Biochemist: The target is the tRNA-binding domain of Chromohalobacter salexigens methionine–tRNA ligase: DFAKLDLRIVRIAKAEYVEGAKKLLKLTLDLGGETRTVFSGIRAVYAPEALEGRLTVMVANLAPRKMRFGVSEGMVLAAGDKEGGIYLLSPDNGAEPGQRVS

The starting design is a 79-residue minibinder: SRAAREAIFSFIDRVLRAPGGEEAKEIARELARRLRAGEDLSPLETLNYVAQIMSLAWADGVEEIQQSDVTRIAALLMQ

Predicted complex (target, then binder):
């Protein structure tokens, strides 16, 4: 219902370092007919070239957030461990951008 | 939920105790005030605060929070 998150499979079409933002990457996410820009704090673990082309999961129904670097239009999910490891979520082979996680 | 509330306050505490990140701290104090006042924030509204705090903190190099903290809060809010 209204309280539920809208989780979507997305492709990371582009990943960029953000000048002046020490831990952020700017991600351009393909949702299968539309794109979103999000800022994600995975820079310490993921280089942009390791991310581009990759499928992952986003929260797609957050209100846009204005920041000095631009507007963030969602949030990428990641798991962590007690040693500080950060792990993006990857779908099985065959998933496509825009598919809902329900 | 109680677990989500505990995770959110733990996240807030780490932001407030970190060196730097003054914009993030302002938003964190606002979220803490609203939650302590018993305001009925929706899960999405709450998560949006957390995401904003995270992004502002990371822009300034705060090391005390990680993306997985926010993902955990999101998962708890879905329960």
């Amino acid at each position: 219902d209204f309280a539920k998150l809208d989780l979507r499979i997305v492709r990371i079409a582009k990943a960029e370092y953000v000048e002046g933002a020490k831990k952020l990457l700017k991600l351009t996410l393909d949702l299968g007919g539309e794109t979103r820009t999000v800022f994600s704090g995975i820079r310490a673990v993921y280089a942009p070239e390791a991310l581009e082309g990759r499928l992952t999961v986003m929260v797609a129904n957050l209100a846009p957030r204005k920041m000095r670097f631009g507007v963030s239009e969602g949030m990428v999910l990641a798991a962590g461990d007690k040693e500080g490891g950060i792990y993006l979520l990857s779908p099985d082979n065959g998933a496509e951008p825009g598919q809902r996680v329900s | 939920s109680r677990a989500a509330r505990e995770a959110i306050f733990s996240f807030i505490d780490r932001v407030l105790r970190a060196p730097g990140g003054e914009e993030a701290k302002e938003i964190a104090r606002e979220l803490a005030r609203r939650l302590r006042a018993g305001e009925d924030l929706s899960p999405l509204e709450t998560l949006n605060y957390v995401a904003q705090i995270m992004s502002l903190a990371w822009a300034d190099g705060v090391e005390e929070i990680q993306q997985s903290d926010v993902t955990r809060i999101a998962a708890l809010l879905m329960q």

Where do they meet?

Structural biologist: The binder's third and fourth helices cover a surface mixing hydrophobic target residues, including Leu5, Met67 and Met75, with basic Lys23, Arg65 and Arg68. All structures and binding effects here are model predictions, so experiments might show something different.

Biochemist: The first step mutates the binder's second helix. What does Arg36→Lys do?

Structural biologist: Arg36 has no lasting contact with the target, and predicted binding is essentially unchanged. Lysine makes none either, so the starting design remains the current lead.

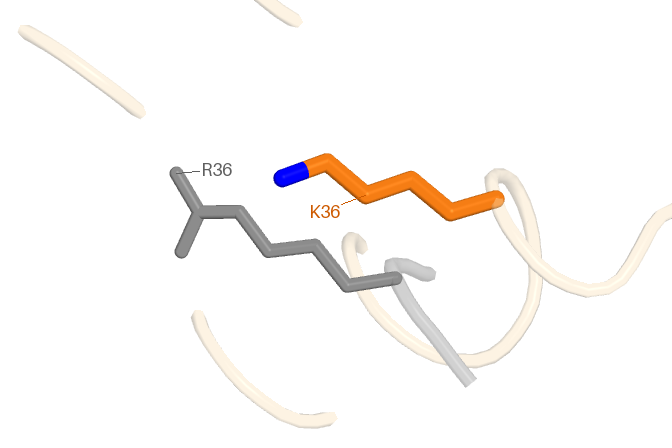
Arg36→Lys, with the old side chain gray and the new orange; target residues, otherwise blue, are too distant to appear. Each close-up shows one of several predicted models, with close polar atoms joined by dashes; the text follows the consensus of the predictions, so the two can differ.

Biochemist: And Trp58→Leu, in the third helix?

Structural biologist: Trp58 lies against target Lys23, Leu24, Ser40 and Gly41. The modelled interface improves greatly, making this the current lead. Leucine keeps Lys23 and Leu24, and its backbone hydrogen-bonds to that of Lys23. The smaller side chain probably lets the main chains approach.

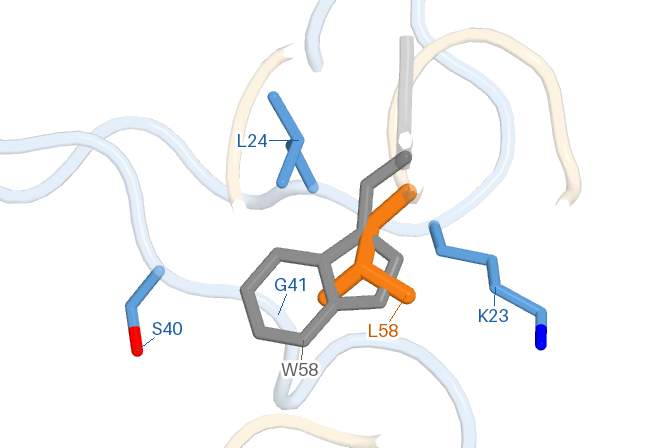
Trp58→Leu beside target Lys23, Leu24, Ser40 and Gly41.

Biochemist: What about Asn48→Val, Ala51→Lys and Gly61→Glu together?

Structural biologist: Asn48 hydrogen-bonds to target Arg65, which Ala51 also touches, while loop residue Gly61 grazes target Lys22 and Lys23. Predicted binding is much weaker. Lys51 reaches target Phe39's backbone, but the binder's backbone bonds from Leu58 and Ala59 disappear. A long cation near Arg65 may displace the helix, though no mutation is isolated.

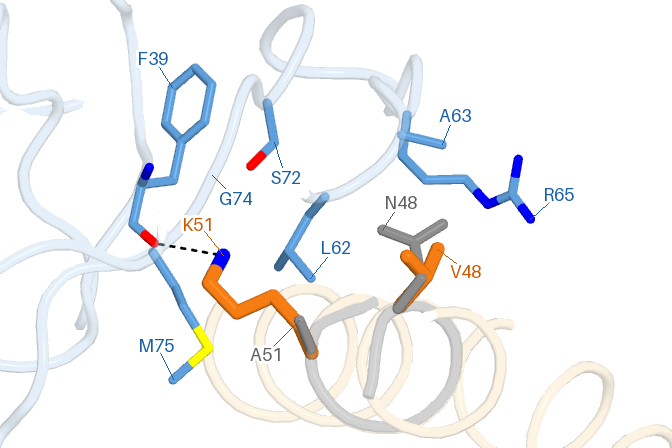
Asn48→Val and Ala51→Lys near target Phe39, Leu62, Arg65 and Met75.

Biochemist: How do Gln52→Asp, Leu58→Trp and Thr71→Met fare?

Structural biologist: Gln52 meets target Arg65, Leu58 holds target Lys23, and Thr71, in the fourth helix, hydrogen-bonds to target Ala78's backbone. The calculation strongly disfavors the combination. Asp52 gains a salt bridge to Arg65, but the hydrogen bonds at 58 and 71 vanish, which plausibly outweighs it.

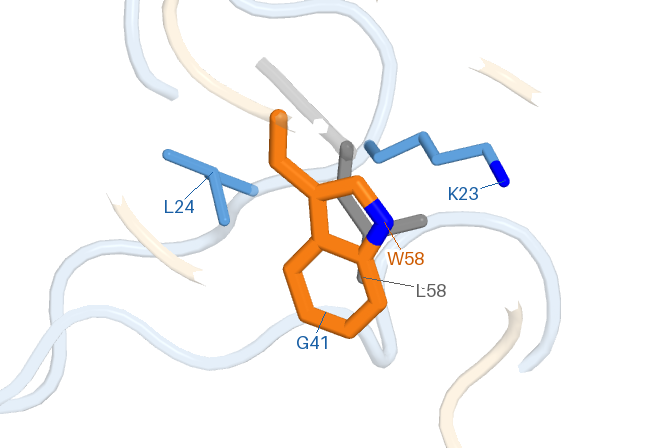
Leu58→Trp beside target Lys23, Leu24 and Gly41.

Biochemist: What happens with Ser55→Tyr?

Structural biologist: Ser55, in the third helix, touches target Met67. The modelled interaction stays about as strong. Tyrosine bonds to the backbones of target Phe39 and Gly74, while binder Asn48 loses target Arg65, so gains and losses may cancel.

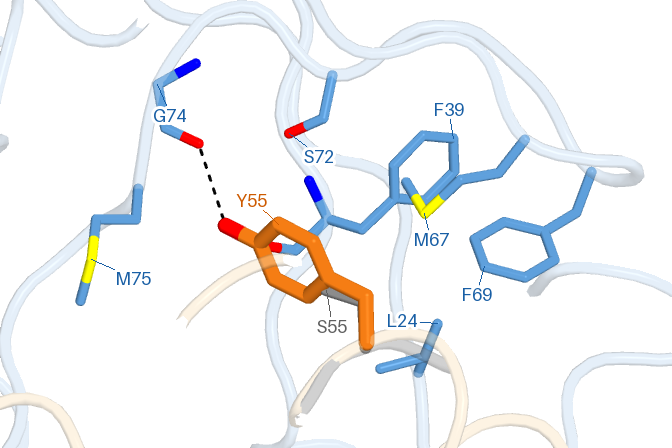
Ser55→Tyr among target Phe39, Met67, Ser72 and Gly74.

Biochemist: And Ser55→Asp?

Structural biologist: Replacing that same serine beside target Met67 again leaves predicted binding level, so the current lead stands. Aspartate forms a salt bridge with target Arg65 as binder Asn48 loses its hydrogen bond there, perhaps merely exchanging the arginine's partners.

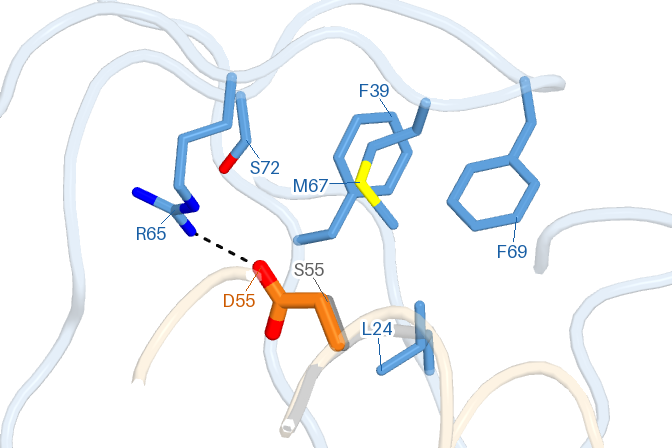
Ser55→Asp near target Arg65 and Met67.

Biochemist: Suppose Ser55→Asp comes with Gln52→Phe and Met54→Ser?

Structural biologist: Ser55 touches target Met67 and Gln52 target Arg65, while Met54 has no regular partner there. Predicted binding is stronger, and all three enter the current lead. Phe52 spans Arg65 and Met67, Asp55 pairs with Arg65, and Ser54 stays off the target. Since Asp55 alone changes little, the added hydrophobic cover may matter, but Ser54 or a joint effect could too.

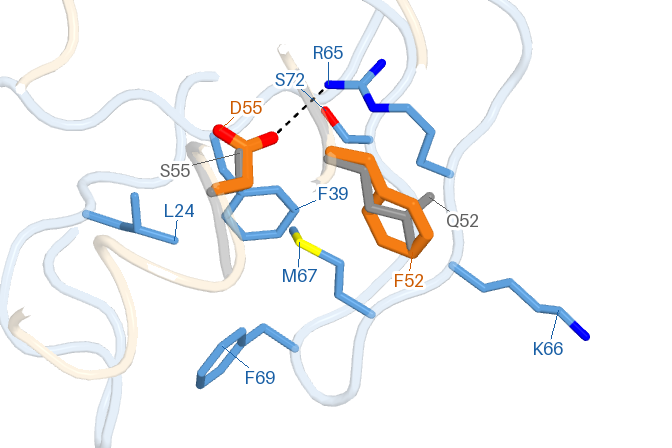
Ser55→Asp and Gln52→Phe beside target Arg65, Lys66 and Met67.

Biochemist: What does Pro43→Ile do?

Structural biologist: Pro43, early in the third helix, only brushes target Ala3. The calculation has no clear preference. Isoleucine reaches target Leu5, apparently adding little at this edge.

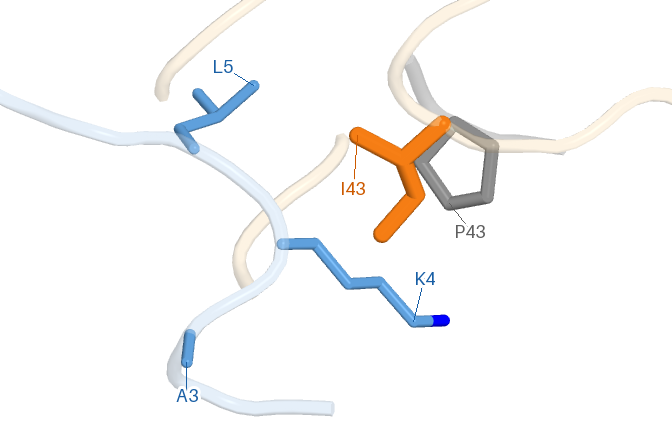
Pro43→Ile near target Ala3, Lys4 and Leu5.

Biochemist: How about Asn48→Val, Ala59→Glu and Gln67→Thr?

Structural biologist: These now hydrogen-bond to the target backbone at Ala63, Lys22 and Gly41, respectively. The modelled interface deteriorates. Glu59 keeps its bond and adds a salt bridge to target Arg68, but Val48 and Thr67 lose theirs, which may cost more than the charge pair returns.

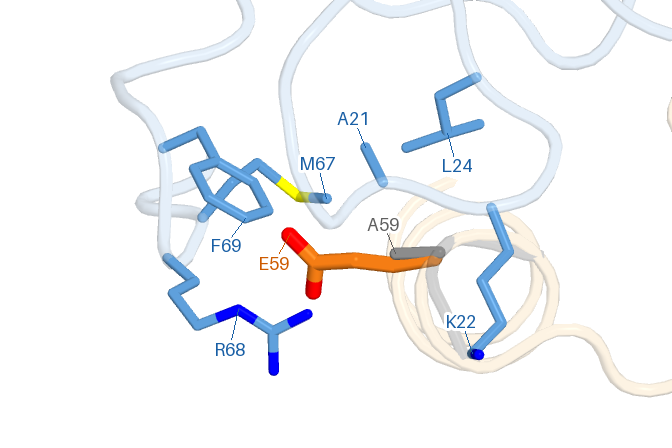
Ala59→Glu among target Ala21, Lys22, Arg68 and Phe69.

Biochemist: And Asn48→Glu alone?

Structural biologist: Asn48 rests against target Ala63 and Arg65. Predicted binding hardly moves. Glutamate trades Arg65 for target Leu62 but preserves the bond to Ala63's backbone, which may make it an adequate substitute.

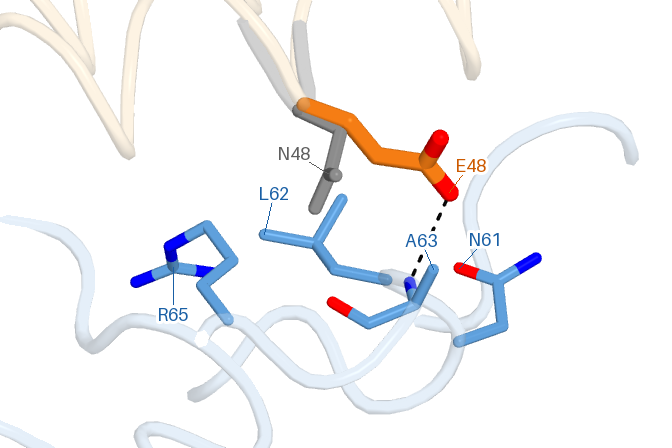
Asn48→Glu beside target Leu62, Ala63 and Arg65.

Biochemist: What comes of Phe52→Met?

Structural biologist: Phe52 covers target Arg65 and Met67. The modelled interaction is comparable, and phenylalanine stays. Methionine covers the same pair, suggesting that a sizeable hydrophobic side chain serves here without being aromatic.

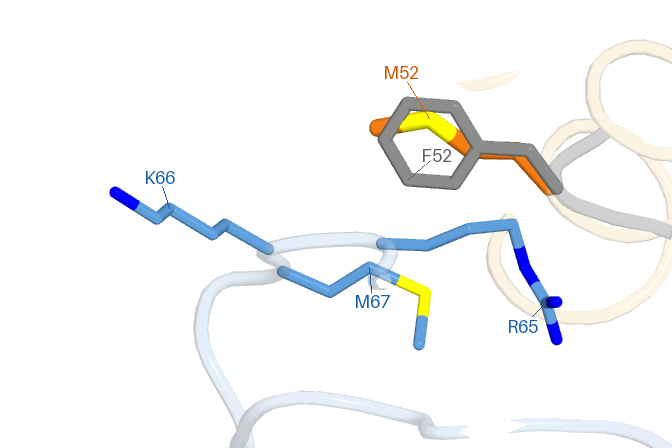
Phe52→Met against target Arg65, Lys66 and Met67.

Biochemist: And Thr71→Lys?

Structural biologist: Thr71 sits against target Leu77 and Ala78, bonding to the latter's backbone. This variant is predicted to bind far more weakly. Lysine bonds to target Val76's backbone instead, and binder Gln67 loses target Ser40 and Gly41. The long, charged chain probably fits poorly and unsettles its neighbors.

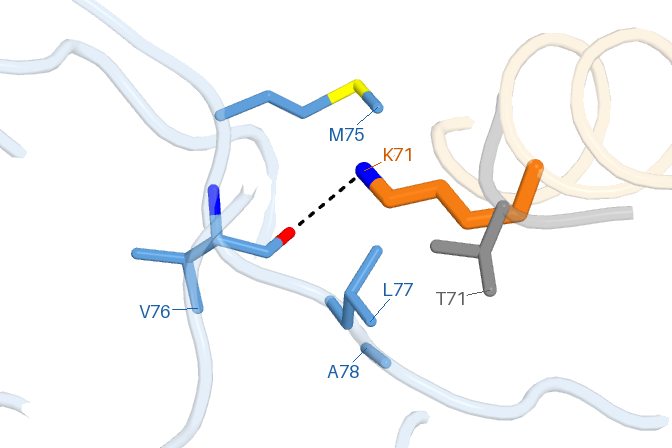
Thr71→Lys beside target Met75, Val76, Leu77 and Ala78.

Biochemist: What about Met78→Gln, near the binder's end?

Structural biologist: Met78 leans on target Leu5. The calculation treats the two versions about equally. Glutamine keeps that contact, so this position seems to tolerate polarity.

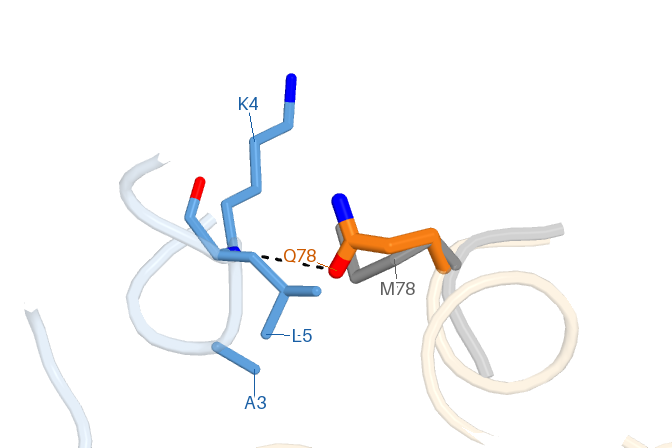
Met78→Gln near target Ala3, Lys4 and Leu5.

Biochemist: The next step combines Leu47→Met, Asp55→Val and Gly61→Tyr. What follows?

Structural biologist: Leu47 nestles among target Leu5, Leu62 and Met75, Asp55 pairs with target Arg65, and Gly61 skims target Lys22 and Lys23. The modelled interaction gets weaker. Tyr61 bonds to the target backbone at Gly20 and Lys22, but Met47 loses Leu62 and Val55 cannot form the salt bridge. Either loss could contribute.

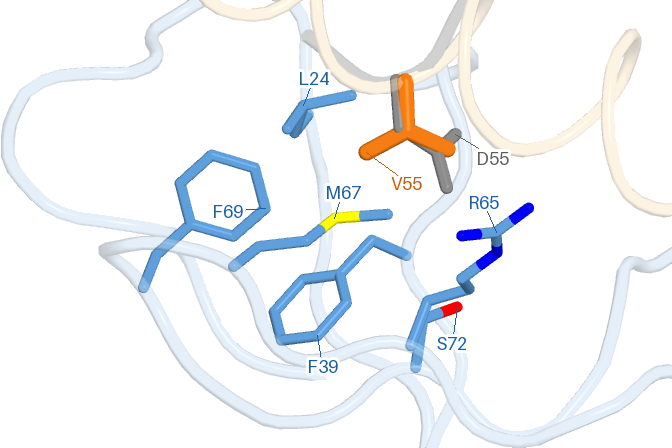
Asp55→Val near target Arg65, Met67 and Phe69.

Biochemist: And Ile27→Val, Arg72→Glu and Ala74→Val?

Structural biologist: Ile27, in the second helix, and Arg72, in the fourth, make no persistent target contact, while Ala74 just reaches target Leu5. The set is disfavored by the calculation. Val27 and Glu72 remain uninvolved, and Val74 only grazes target Leu5, Met75 and Leu77. These contacts do not explain the result.

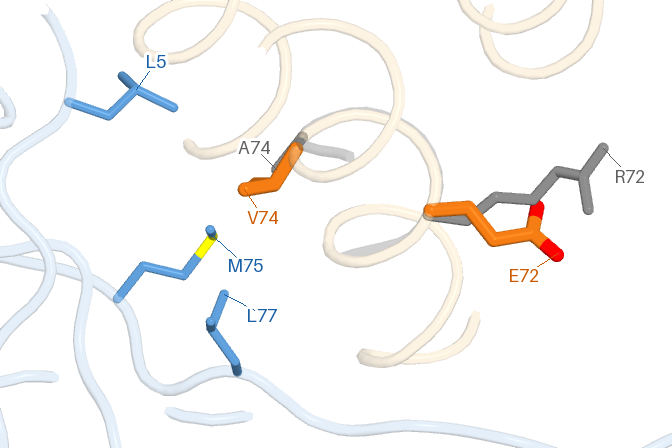
Ala74→Val and Arg72→Glu with target Leu5, Met75 and Leu77.

Biochemist: What do Glu23→Asp, Ala51→Leu and Ala59→Val do?

Structural biologist: Binder Glu23 forms a salt bridge with target Arg68. Ala51 lightly meets target Leu62, Arg65 and Met75, and Ala59 fits against target Ala21, Leu24 and Phe69. The modelled interface deteriorates sharply. Asp23 loses the bridge, Leu51 presses against Arg65 and Met75, and Val59 keeps only Phe69, losing the backbone bond to target Lys22. Shorter reach at 23 and crowding at the former alanines are both plausible causes.

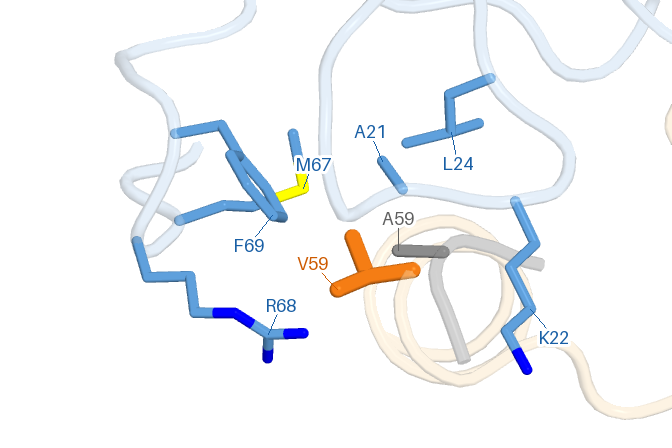
Ala59→Val among target Ala21, Lys22, Leu24 and Phe69.

Biochemist: How about Leu47→Lys, Asn48→Gln and Ala51→Ser?

Structural biologist: Leu47 occupies the target's Leu5, Leu62 and Met75 patch, Asn48 bonds to target Ala63, and Ala51 lies near target Arg65. Predicted binding is far weaker. Ser51 hydrogen-bonds to Arg65, but Gln48 loses the Ala63 bond and Lys47 puts a charge in the hydrophobic patch. Burying that charge is a likely penalty, though it is not tested alone.

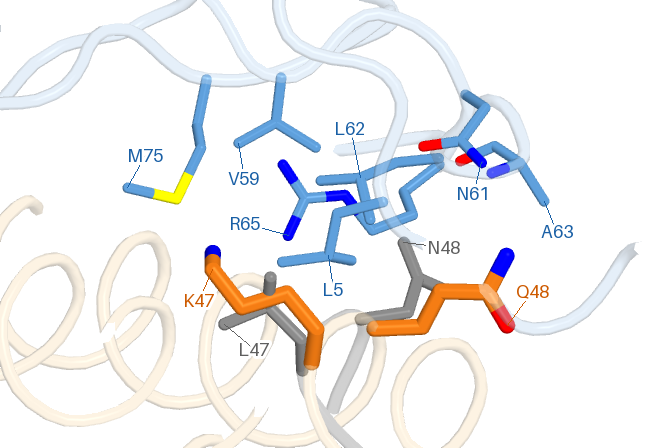
Asn48→Gln and Leu47→Lys near target Leu5, Leu62, Ala63 and Met75.

Biochemist: And Leu58→Asp, Ile65→Tyr and Ser68→Lys?

Structural biologist: Leu58 holds target Lys23, which loop residue Ile65 brushes, and Ser68 touches target Ala79. The modelled interaction gets much weaker. Asp58 keeps the backbone bond and adds a salt bridge to Lys23, Tyr65 stays marginal, and Lys68 shifts to target Gly80 and Asp81. Binder Gln67 loses its bond to target Gly41. That loss, or stripping water from aspartate beside target Leu24, may outweigh the gains.

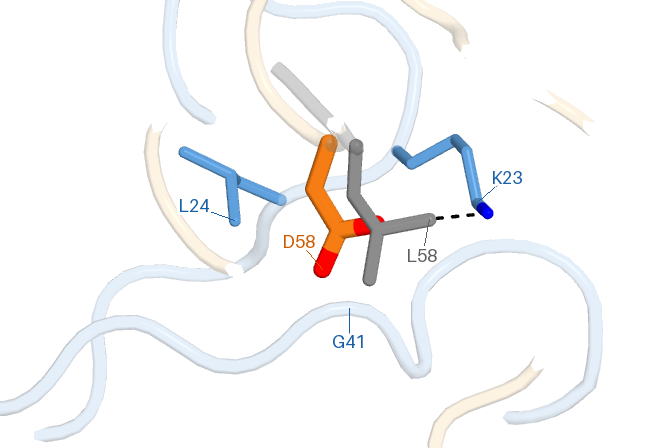
Leu58→Asp beside target Lys23, Leu24 and Gly41.

Biochemist: What does Leu44→Phe do?

Structural biologist: Leu44, early in the third helix, contacts target Ala3 and Asn61. The variant is predicted to bind more weakly. Phenylalanine keeps Asn61 but exchanges Ala3 for target Leu62, and the rigid ring may suit this edge less well.

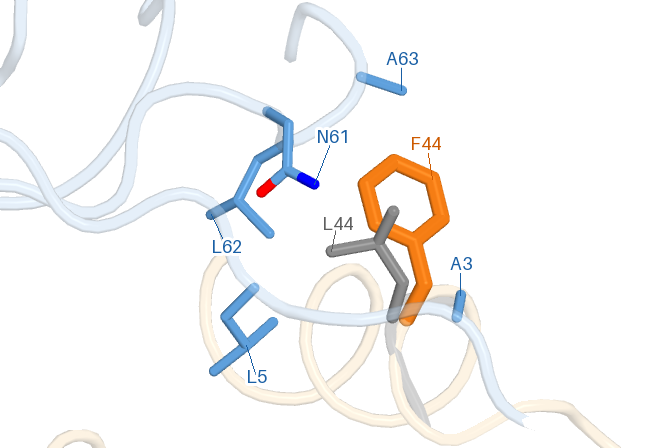
Leu44→Phe near target Ala3, Asn61 and Leu62.

Biochemist: Which design comes out best overall?

Structural biologist: The one carrying Trp58→Leu, Gln52→Phe, Met54→Ser and Ser55→Asp. Its interface is confidently modelled, and it is predicted to bind far more tightly than the start: SRAAREAIFSFIDRVLRAPGGEEAKEIARELARRLRAGEDLSPLETLNYVAFISDLALADGVEEIQQSDVTRIAALLMQ

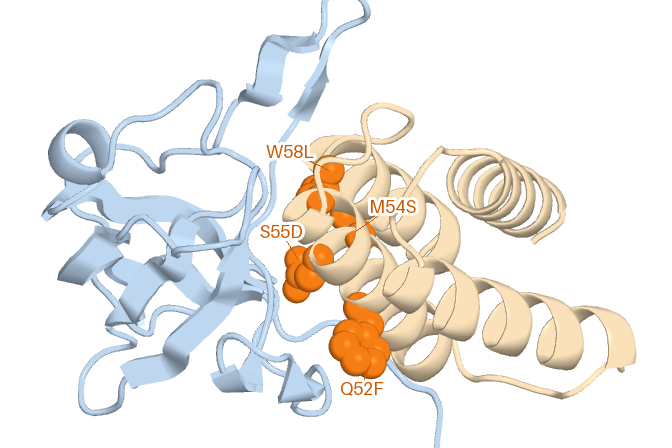
The final complex, with the target pale blue, the binder pale orange and side chains that differ from the start as orange spheres.

Biochemist: So what does this target want from a binder?

Structural biologist: The predictions favor a close fit to the target's backbone. The clearest evidence comes from single mutations: leucine over tryptophan at binder position 58, beside target Lys23, and threonine over lysine at 71, beside target Ala78. Leucine is also preferred to phenylalanine at 44.

With less certainty, because the mutations come in groups, they favor leucine at 47 in the hydrophobic patch, a hydrogen-bonding asparagine or glutamate at 48, phenylalanine or methionine at 52, small alanines at 51 and 59, and glutamine at 67. Binder Glu23, Asp55, Asp60 and Glu63 complement the target's basic residues, although position 55 accepts quite different side chains.

The things to avoid appear to be bulk where the chains approach closely, charge against hydrophobic surface, and new salt bridges gained at the expense of hydrogen bonds to the target's backbone.